# Minibinder variants against a TNase-like domain-containing protein

The target is a TNase-like domain-containing protein from a viral metagenome.

Target sequence: MSKEDFRQYGGSTPELSVNGVKTYGRLVDIYDGDTVKVVLNAFGSYYKFTIRLNGIDTCEIKSKDKVLQENGIKARDRLFEIITDKKVIAKNDIKNILDTEVYLVWVECCAKDKYGRVLANIYKNKDDVKSVSEILLEEKLAYKYEGKTKLSDDDIKDYLELELATRGSP

Starting binder sequence: VERIRIGPDFELAFMFSRKTGRWIGALYYLPPPESALVIVPRARTRAAILRRLRRAARRVARRR

Here is the predicted structure of the unmutated complex.
Amino acid sequence: MSKEDFRQYGGSTPELSVNGVKTYGRLVDIYDGDTVKVVLNAFGSYYKFTIRLNGIDTCEIKSKDKVLQENGIKARDRLFEIITDKKVIAKNDIKNILDTEVYLVWVECCAKDKYGRVLANIYKNKDDVKSVSEILLEEKLAYKYEGKTKLSDDDIKDYLELELATRGSP
Amino acid sequence: VERIRIGPDFELAFMFSRKTGRWIGALYYLPPPESALVIVPRARTRAAILRRLRRAARRVARRR
């Protein structure tokens, strides 16, 4: 390896990234309805990545608002059920089952977010029409928000008020 | 609730919330199942909430 080998790789050299990778990975943990851990074969080995579901938020599982907290827990549990076809009976079932049995998901990686998490679209099967994110949105367990940060409780409450007015109106 | 259609797929929906005393609004994606695509910050005026919704619509159109 010589100085000459580096001459063409200056400051414009891309950062190491899985951006654009589309592959099966092993789902090994679900933190909440929009953040999971997936093992990918990348860079010649198997590594665990924290993956943030692209373009959605779910309610905080630690929200002080009980209704929003329950919605967030539902979203987490529903994500598990979509992938495994099993119901969540106890909180620790998610990690235990995902670590004991192998569940693959199709992952389409995007850029990292500002926290260094890989943004991705995740599908139960490669040829599925709907991603996990789209299923959660349809079931009202996830939300979209234009902004740099997660939806606030106030934003979600405003959305719910607007939904009642628009859906209850002809 | 006031609604403004943006092409075949999108709708701006907004209203004055008596609960908060502020205008609230969302950009909706109309193909079933209908869903809110973007929730914009509360605004003091109708003009401001509409401005925020139109900005959101432009950003979504650029990404799609």

All structures and outcomes here are computed predictions rather than measurements, and real binding may differ.

1. Suppose the binder takes phenylalanine in place of Met15, leucine in place of Tyr28 and serine in place of Arg42. On the target, the methionine touches Leu162 and Ala165, the tyrosine touches Leu162 and hydrogen-bonds to Glu163, and the arginine forms salt bridges with Asp154 and Asp158. Would that be an upgrade for binding? No, a large downgrade is predicted, with no reliable bound position. Losing both polar side chains may explain it, though their effects cannot be separated.

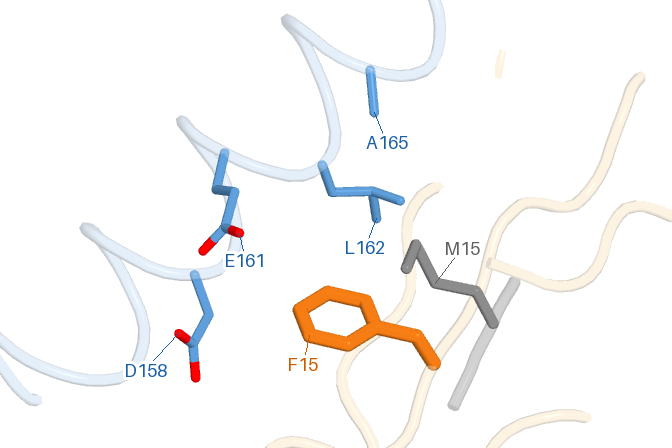
Phenylalanine in place of Met15 near target Leu162 and Ala165, with the old side chain gray, the new one orange and target residues blue. Each close-up shows one of several predicted models, with close polar atoms joined by dashes; a bond that most other predictions lack is treated as absent in the text.

2. Binder Ala26 grazes target Leu162, the backbone of binder Glu34 hydrogen-bonds to target Lys140, and binder Arg59 has no steady partner. Is a variant with leucine in place of Ala26, glutamine in place of Glu34 and alanine in place of Arg59 going to bind worse? Yes, worse, by prediction. Its placement is uncertain, but the larger leucine may crowd the target's helix.

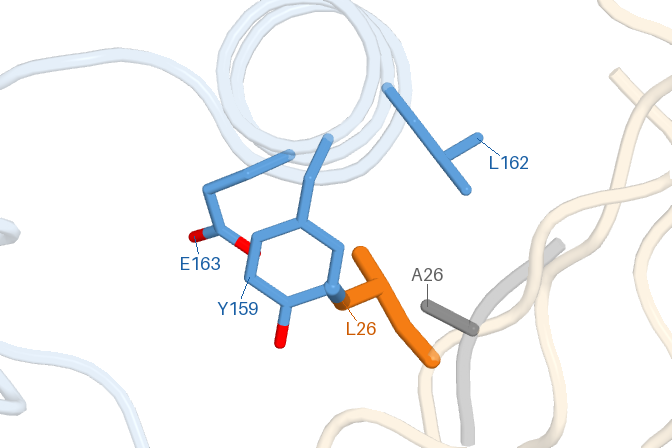
Leucine in place of Ala26, with target Tyr159, Leu162 and Glu163.

3. Is binding preserved, improved or reduced with serine in place of Arg3, methionine in place of Phe14 and histidine in place of Ser17? On the target, the original arginine hydrogen-bonds to the Thr166 backbone, the phenylalanine brushes Leu162, and the original serine hydrogen-bonds to Glu161. Predicted binding is reduced. No dependable arrangement emerges, perhaps because both hydrogen-bonding side chains change together.

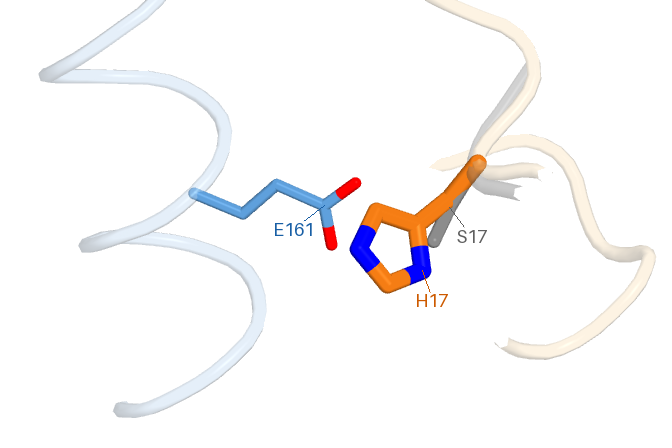
Histidine in place of Ser17, overlaid on the parent's pose beside target Glu161.

4. Binder Arg18 and Gly25 lightly touch target Glu161 and Leu162, respectively, while binder Arg42 pairs with target Asp154 and Asp158. Do methionine in place of Arg18, alanine in place of Gly25 and methionine in place of Arg42 compromise recognition? Yes, predicted recognition is compromised. The new contacts are uncertain, but removing positive charge beside an acidic helix is a plausible cost.

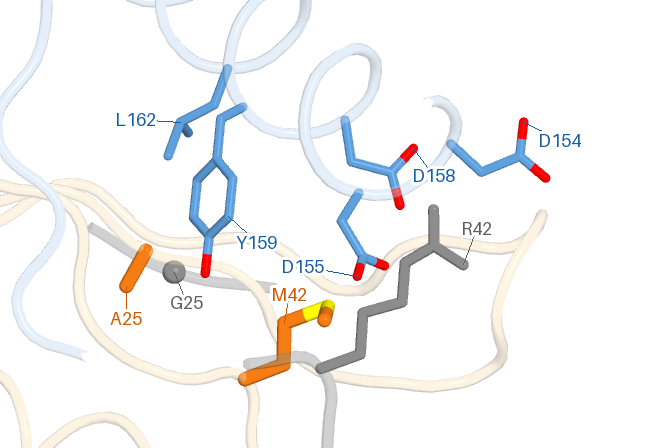
Methionine in place of Arg42 and alanine in place of Gly25, with target Asp154, Asp158 and Leu162.

5. Which way, if any, does binding move with glutamate in place of Val1 and tryptophan in place of Met15? The valine rests against target Ala165 and Thr166, and the methionine against target Leu162 and Ala165. Predicted binding moves sharply downward, and the binder cannot be placed reliably. A rigid ring may fit poorly where flexible methionine lies, and the glutamate adds negative charge near an acidic surface.

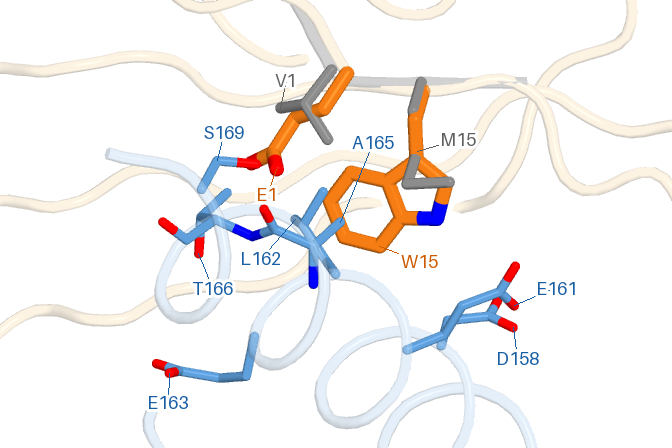
Tryptophan in place of Met15 and glutamate in place of Val1, overlaid on the parent's pose near target Leu162, Ala165 and Thr166.

6. Suppose tryptophan in place of Met15 comes with lysine in place of Thr20 and asparagine in place of Arg59. The methionine meets target Leu162 and Ala165, the threonine grazes target Asp158, and the arginine has no lasting contact. Would that be an upgrade? No, a downgrade is predicted, with no clear docking position. Every aromatic replacement at binder position 15 accompanies a loss, which suggests a poor fit, although none is tested alone.

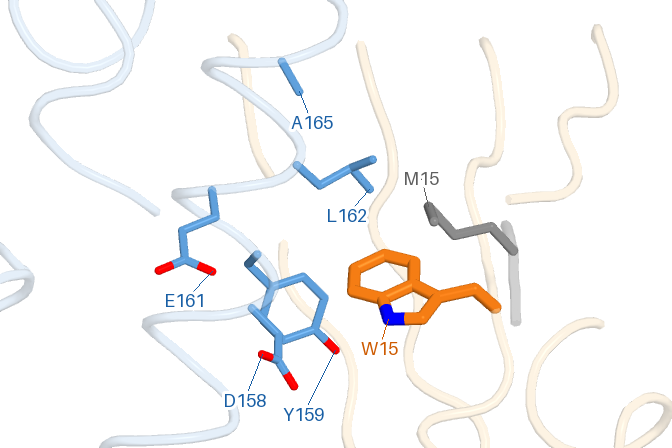
Tryptophan in place of Met15, with target Asp158, Glu161, Leu162 and Ala165.

7. Is a variant with glutamate in place of Val1, glutamine in place of Tyr28 and arginine in place of Ala56 going to bind worse? The valine contacts target Ala165 and Thr166, the tyrosine target Leu162 and Glu163, and the alanine nothing consistently. Yes, it is expected to bind worse. Its position is unresolved, possibly because both the valine's and the ring's packing are lost. The starting design remains the parent sequence.

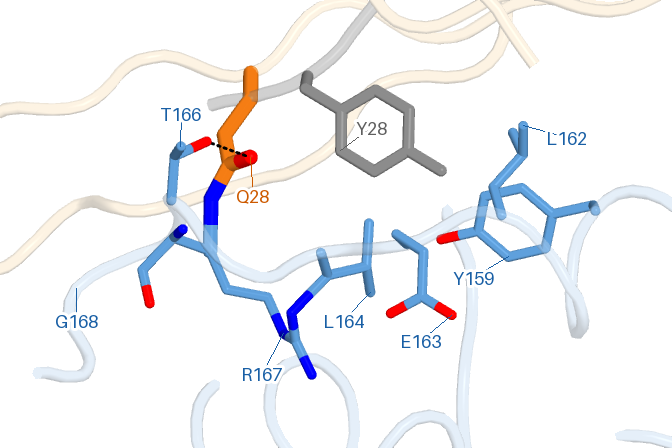
Glutamine in place of Tyr28, with target Tyr159, Leu162 and Glu163.

8. Binder Gly25 skims target Leu162, and Val60, on the binder's helix, has no steady partner. Is binding preserved, improved or reduced with alanine in place of Gly25 and glutamate in place of Val60? Predicted binding is improved, and both replacements enter the parent sequence. The alanine adds little contact, while the glutamate forms a salt bridge with target Lys144 despite the like charge of target Glu146 nearby. Binder Tyr29 and the backbone of binder Leu37 also hydrogen-bond to that lysine, so a better grip on this loop is the likely benefit.

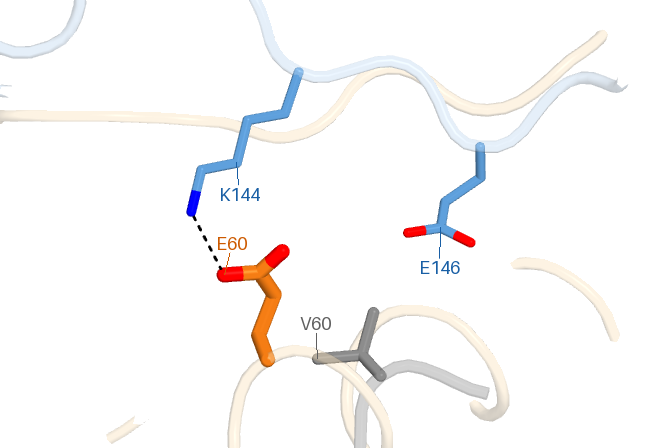
Glutamate in place of Val60, with target Lys144 and Glu146.

9. Do glycine in place of Ser17, asparagine in place of Ser35 and leucine in place of Ala56 compromise recognition? In that order, the old residues hydrogen-bond to target Glu161, touch target Glu138 and touch target Glu146. No, predicted recognition improves, and all three carry forward. The binder shifts: on the target, the glycine grazes Asp158, the asparagine meets Leu137 and hydrogen-bonds to the Glu138 backbone, and the leucine lies against Glu146. The new seating may supply the gain, but no single replacement can be credited.

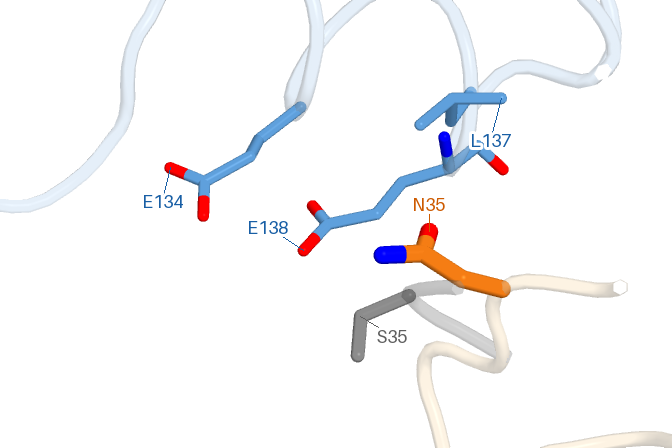
Asparagine in place of Ser35 near target Leu137 and Glu138, with the old binder overlaid on the new pose.

10. Binder Gly17 and Ala25 only brush target Asp158 and Leu162, respectively. Which way, if any, does binding move with serine in place of Gly17 and glycine in place of Ala25? Steeply downward, by prediction. The glycine stays in marginal contact, but the binder shifts and the serine hydrogen-bonds to target Glu161. Binder Arg18 loses its links to target Asp158 and Glu161, suggesting that the pair seats this particular parent sequence less well.

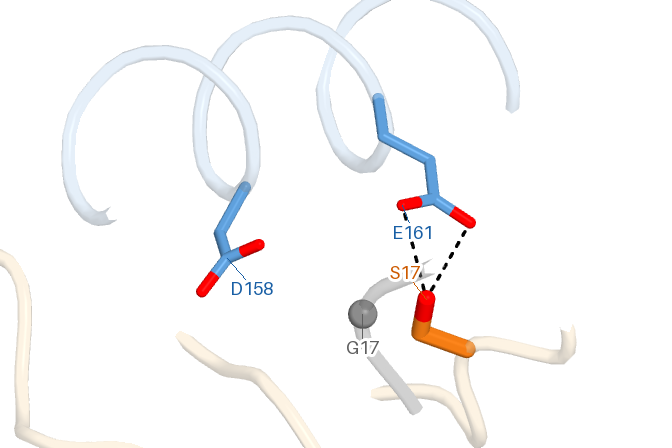
Serine in place of Gly17, with target Asp158 and Glu161.

11. Suppose the binder takes glutamate in place of Lys19, asparagine in place of Thr20 and glutamate in place of Arg59. The lysine and threonine sit against the target helix around Asp154 and both hydrogen-bond to its Asp158, while the arginine grazes target Glu146. Would that be an upgrade? No, a large downgrade is predicted, with no trustworthy placement. Reversing two positive charges near acidic target residues probably causes repulsion.

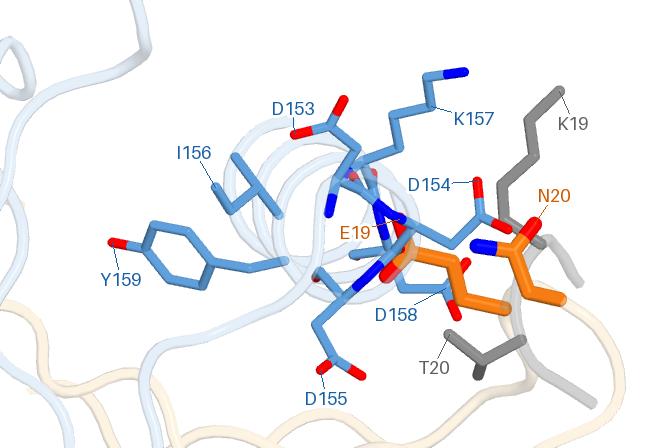
Glutamate in place of Lys19 and asparagine in place of Thr20, overlaid on the parent's pose near target Asp154, Asp155 and Asp158.

12. Is a variant with serine in place of Gly17, glycine in place of Ala25 and threonine in place of Asn35 going to bind worse? The first two old residues skim target Asp158 and Leu162, and the asparagine engages target Leu137 and the Glu138 backbone. No, it is predicted to bind better, and it becomes the parent sequence. The threonine nestles against target Leu137 and Glu138, the serine hydrogen-bonds to target Asp158, and the glycine contributes little contact. Only the threonine distinguishes this variant from round 10, so it accounts for the difference, perhaps because its compact, branched side chain fits that patch well.

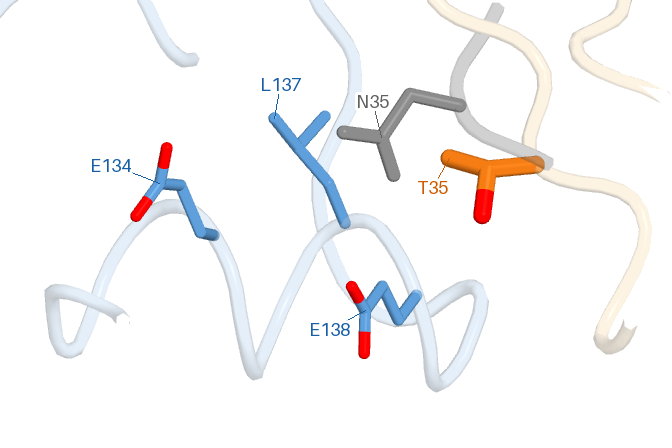
Threonine in place of Asn35, with target Glu134, Leu137 and Glu138.

13. Binder Glu34 makes a backbone hydrogen bond to target Lys140 and a salt bridge with target Arg167, and binder Val38 lies against target Tyr145 and Glu146. Is binding preserved, improved or reduced with leucine in place of Glu34 and isoleucine in place of Val38? Predicted binding is greatly reduced. The leucine keeps neither polar link, and the isoleucine meets target Lys144 and Glu146. The lost bonds, the added bulk or both may unsettle this edge of the binder.

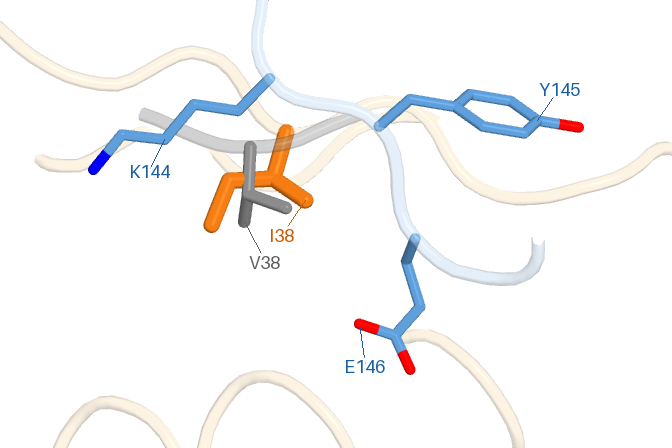
Isoleucine in place of Val38, with target Lys144, Tyr145 and Glu146.

14. Do methionine in place of Phe14 and lysine in place of Glu34 compromise recognition? The phenylalanine hardly reaches target Leu162, and the glutamate links to target Lys140 and Arg167. No, predicted recognition is about the same, and the parent sequence stays. The methionine remains peripheral, while the lysine keeps the backbone bond to target Lys140 and hydrogen-bonds to the backbone of target Thr166. The glutamate's salt bridge therefore seems replaceable.

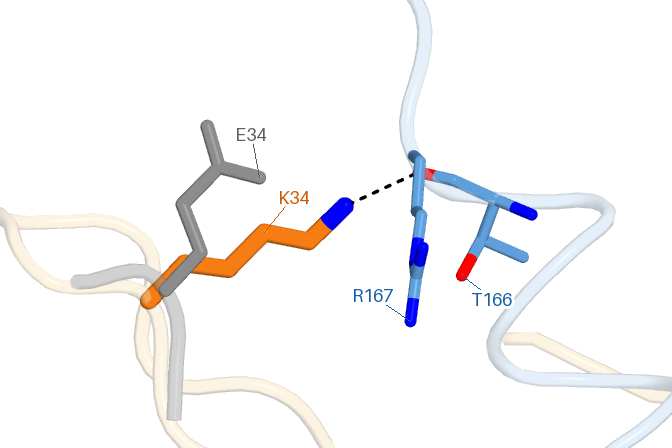
Lysine in place of Glu34, with target Thr166 and Arg167.

15. Binder Thr20 hydrogen-bonds to target Asp158, and binder Pro33 leans on target Glu138. Which way, if any, does binding move with asparagine in place of Thr20 and threonine in place of Pro33? Downward: predicted binding deteriorates. The asparagine keeps the hydrogen bond and touches target Asp154, while the new threonine's backbone bonds to target Arg167. Binder Thr35 loses contact with target Leu137, so removing the rigid proline may disturb the adjoining loop.

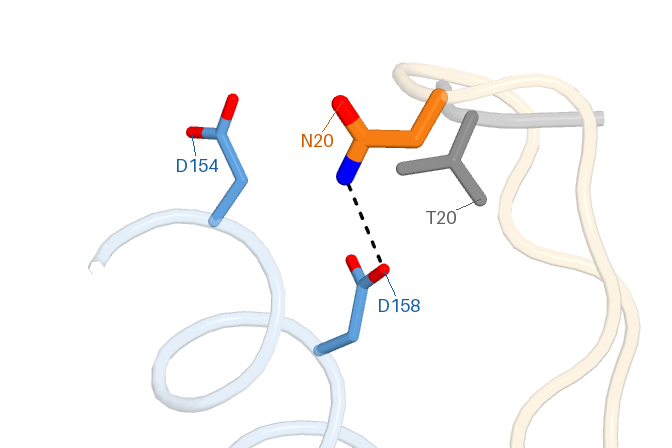
Asparagine in place of Thr20, with target Asp154 and Asp158.

16. Suppose the binder takes leucine in place of Phe14, alanine in place of Glu34 and arginine in place of Ile39. On the target, the phenylalanine brushes Leu162, the glutamate holds Lys140 and Arg167, and the isoleucine sits among Tyr143, Leu151 and Tyr159, pairing its backbone with those of Lys144 and Glu146. Would that be an upgrade? No, a large downgrade is predicted. The binder shifts, the leucine and alanine make only glancing contact, and the arginine finds no steady partner. A charged side chain probably suits that hydrophobic cluster poorly.

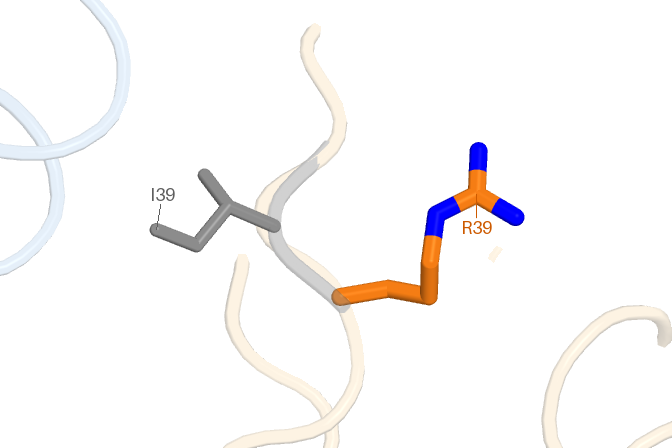
Arginine in place of Ile39, with the old binder overlaid on the new pose and no target residue near enough to draw.

17. Binder Glu11 forms a salt bridge with target Arg167, and binder Val38 rests on target Tyr145 and Glu146. Is a variant with tyrosine in place of Glu11 and phenylalanine in place of Val38 going to bind worse? Yes, far worse, by prediction. The tyrosine trades the salt bridge for contact with target Thr166, and the phenylalanine only skims the target loop. Together with round 13, this suggests that binder position 38 tolerates little extra bulk.

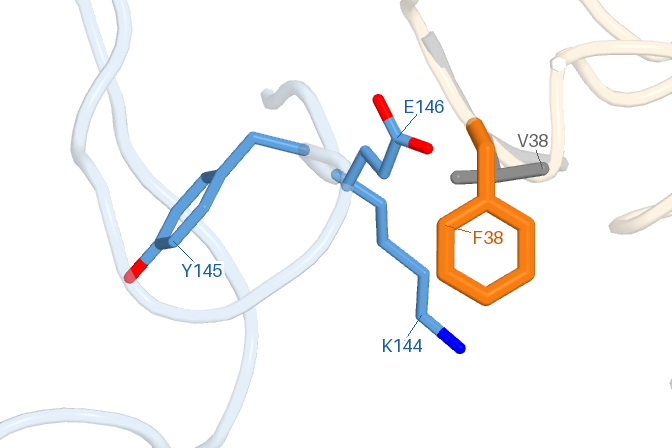
Phenylalanine in place of Val38, with target Lys144, Tyr145 and Glu146.

18. Is binding preserved, improved or reduced with histidine in place of Leu37 and glutamate in place of Arg52? The leucine grazes target Lys144, and the arginine forms a salt bridge with target Glu146. Predicted binding is greatly reduced. The histidine gains packing and a hydrogen bond with target Tyr159, but binder Ala26 and Tyr28 lose their links to it, and the glutamate has no steady contact. Either the charge reversal or the rearrangement around that tyrosine could be responsible.

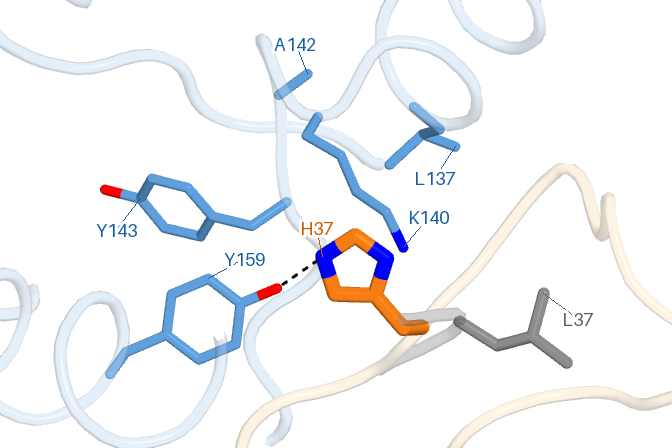
Histidine in place of Leu37, with target Tyr143 and Tyr159.

The best design comes from round 12 and is predicted to bind far better than the start. It carries threonine in place of Ser35, leucine in place of Ala56 and glutamate in place of Val60.

Final binder sequence: VERIRIGPDFELAFMFSRKTGRWIGALYYLPPPETALVIVPRARTRAAILRRLRRLARREARRR

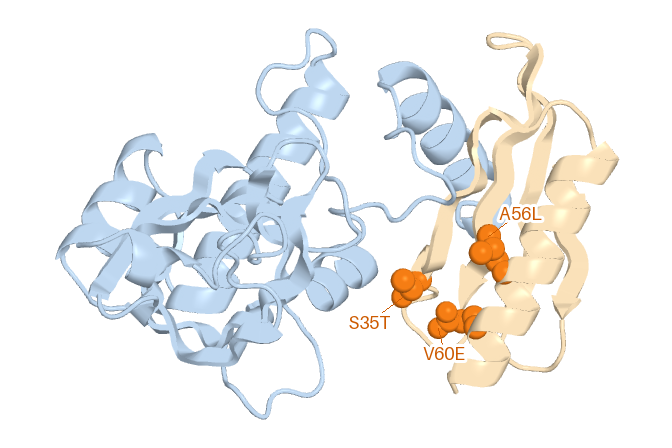
The whole final complex, with the target pale blue, the binder pale orange and side chains that differ from the start as orange spheres.

The predictions favor a binder strand that pairs with the target's backbone at Lys144 and Glu146. Along it, hydrophobic Ile39 meets target Tyr143, Leu151 and Tyr159, compact Val38 lies on the target loop, and Thr35 fits against target Leu137 and Glu138. Only the preference for threonine over asparagine at position 35 is isolated by a direct comparison; the rest are inferred from grouped replacements.

Against the target's acidic helix, the favored binder offers flexible Met15, small Ala26 and aromatic Tyr28 for packing, with Ser17 and Thr20 hydrogen-bonding to target Asp158. Binder Arg42 complements target Asp155, and binder Arg52 and Arg55 complement target Glu146. The predictions argue against aromatic rings at binder position 15, extra bulk at 26 or 38, charge at 39, and removing or reversing the positive charges that face the target's acidic residues.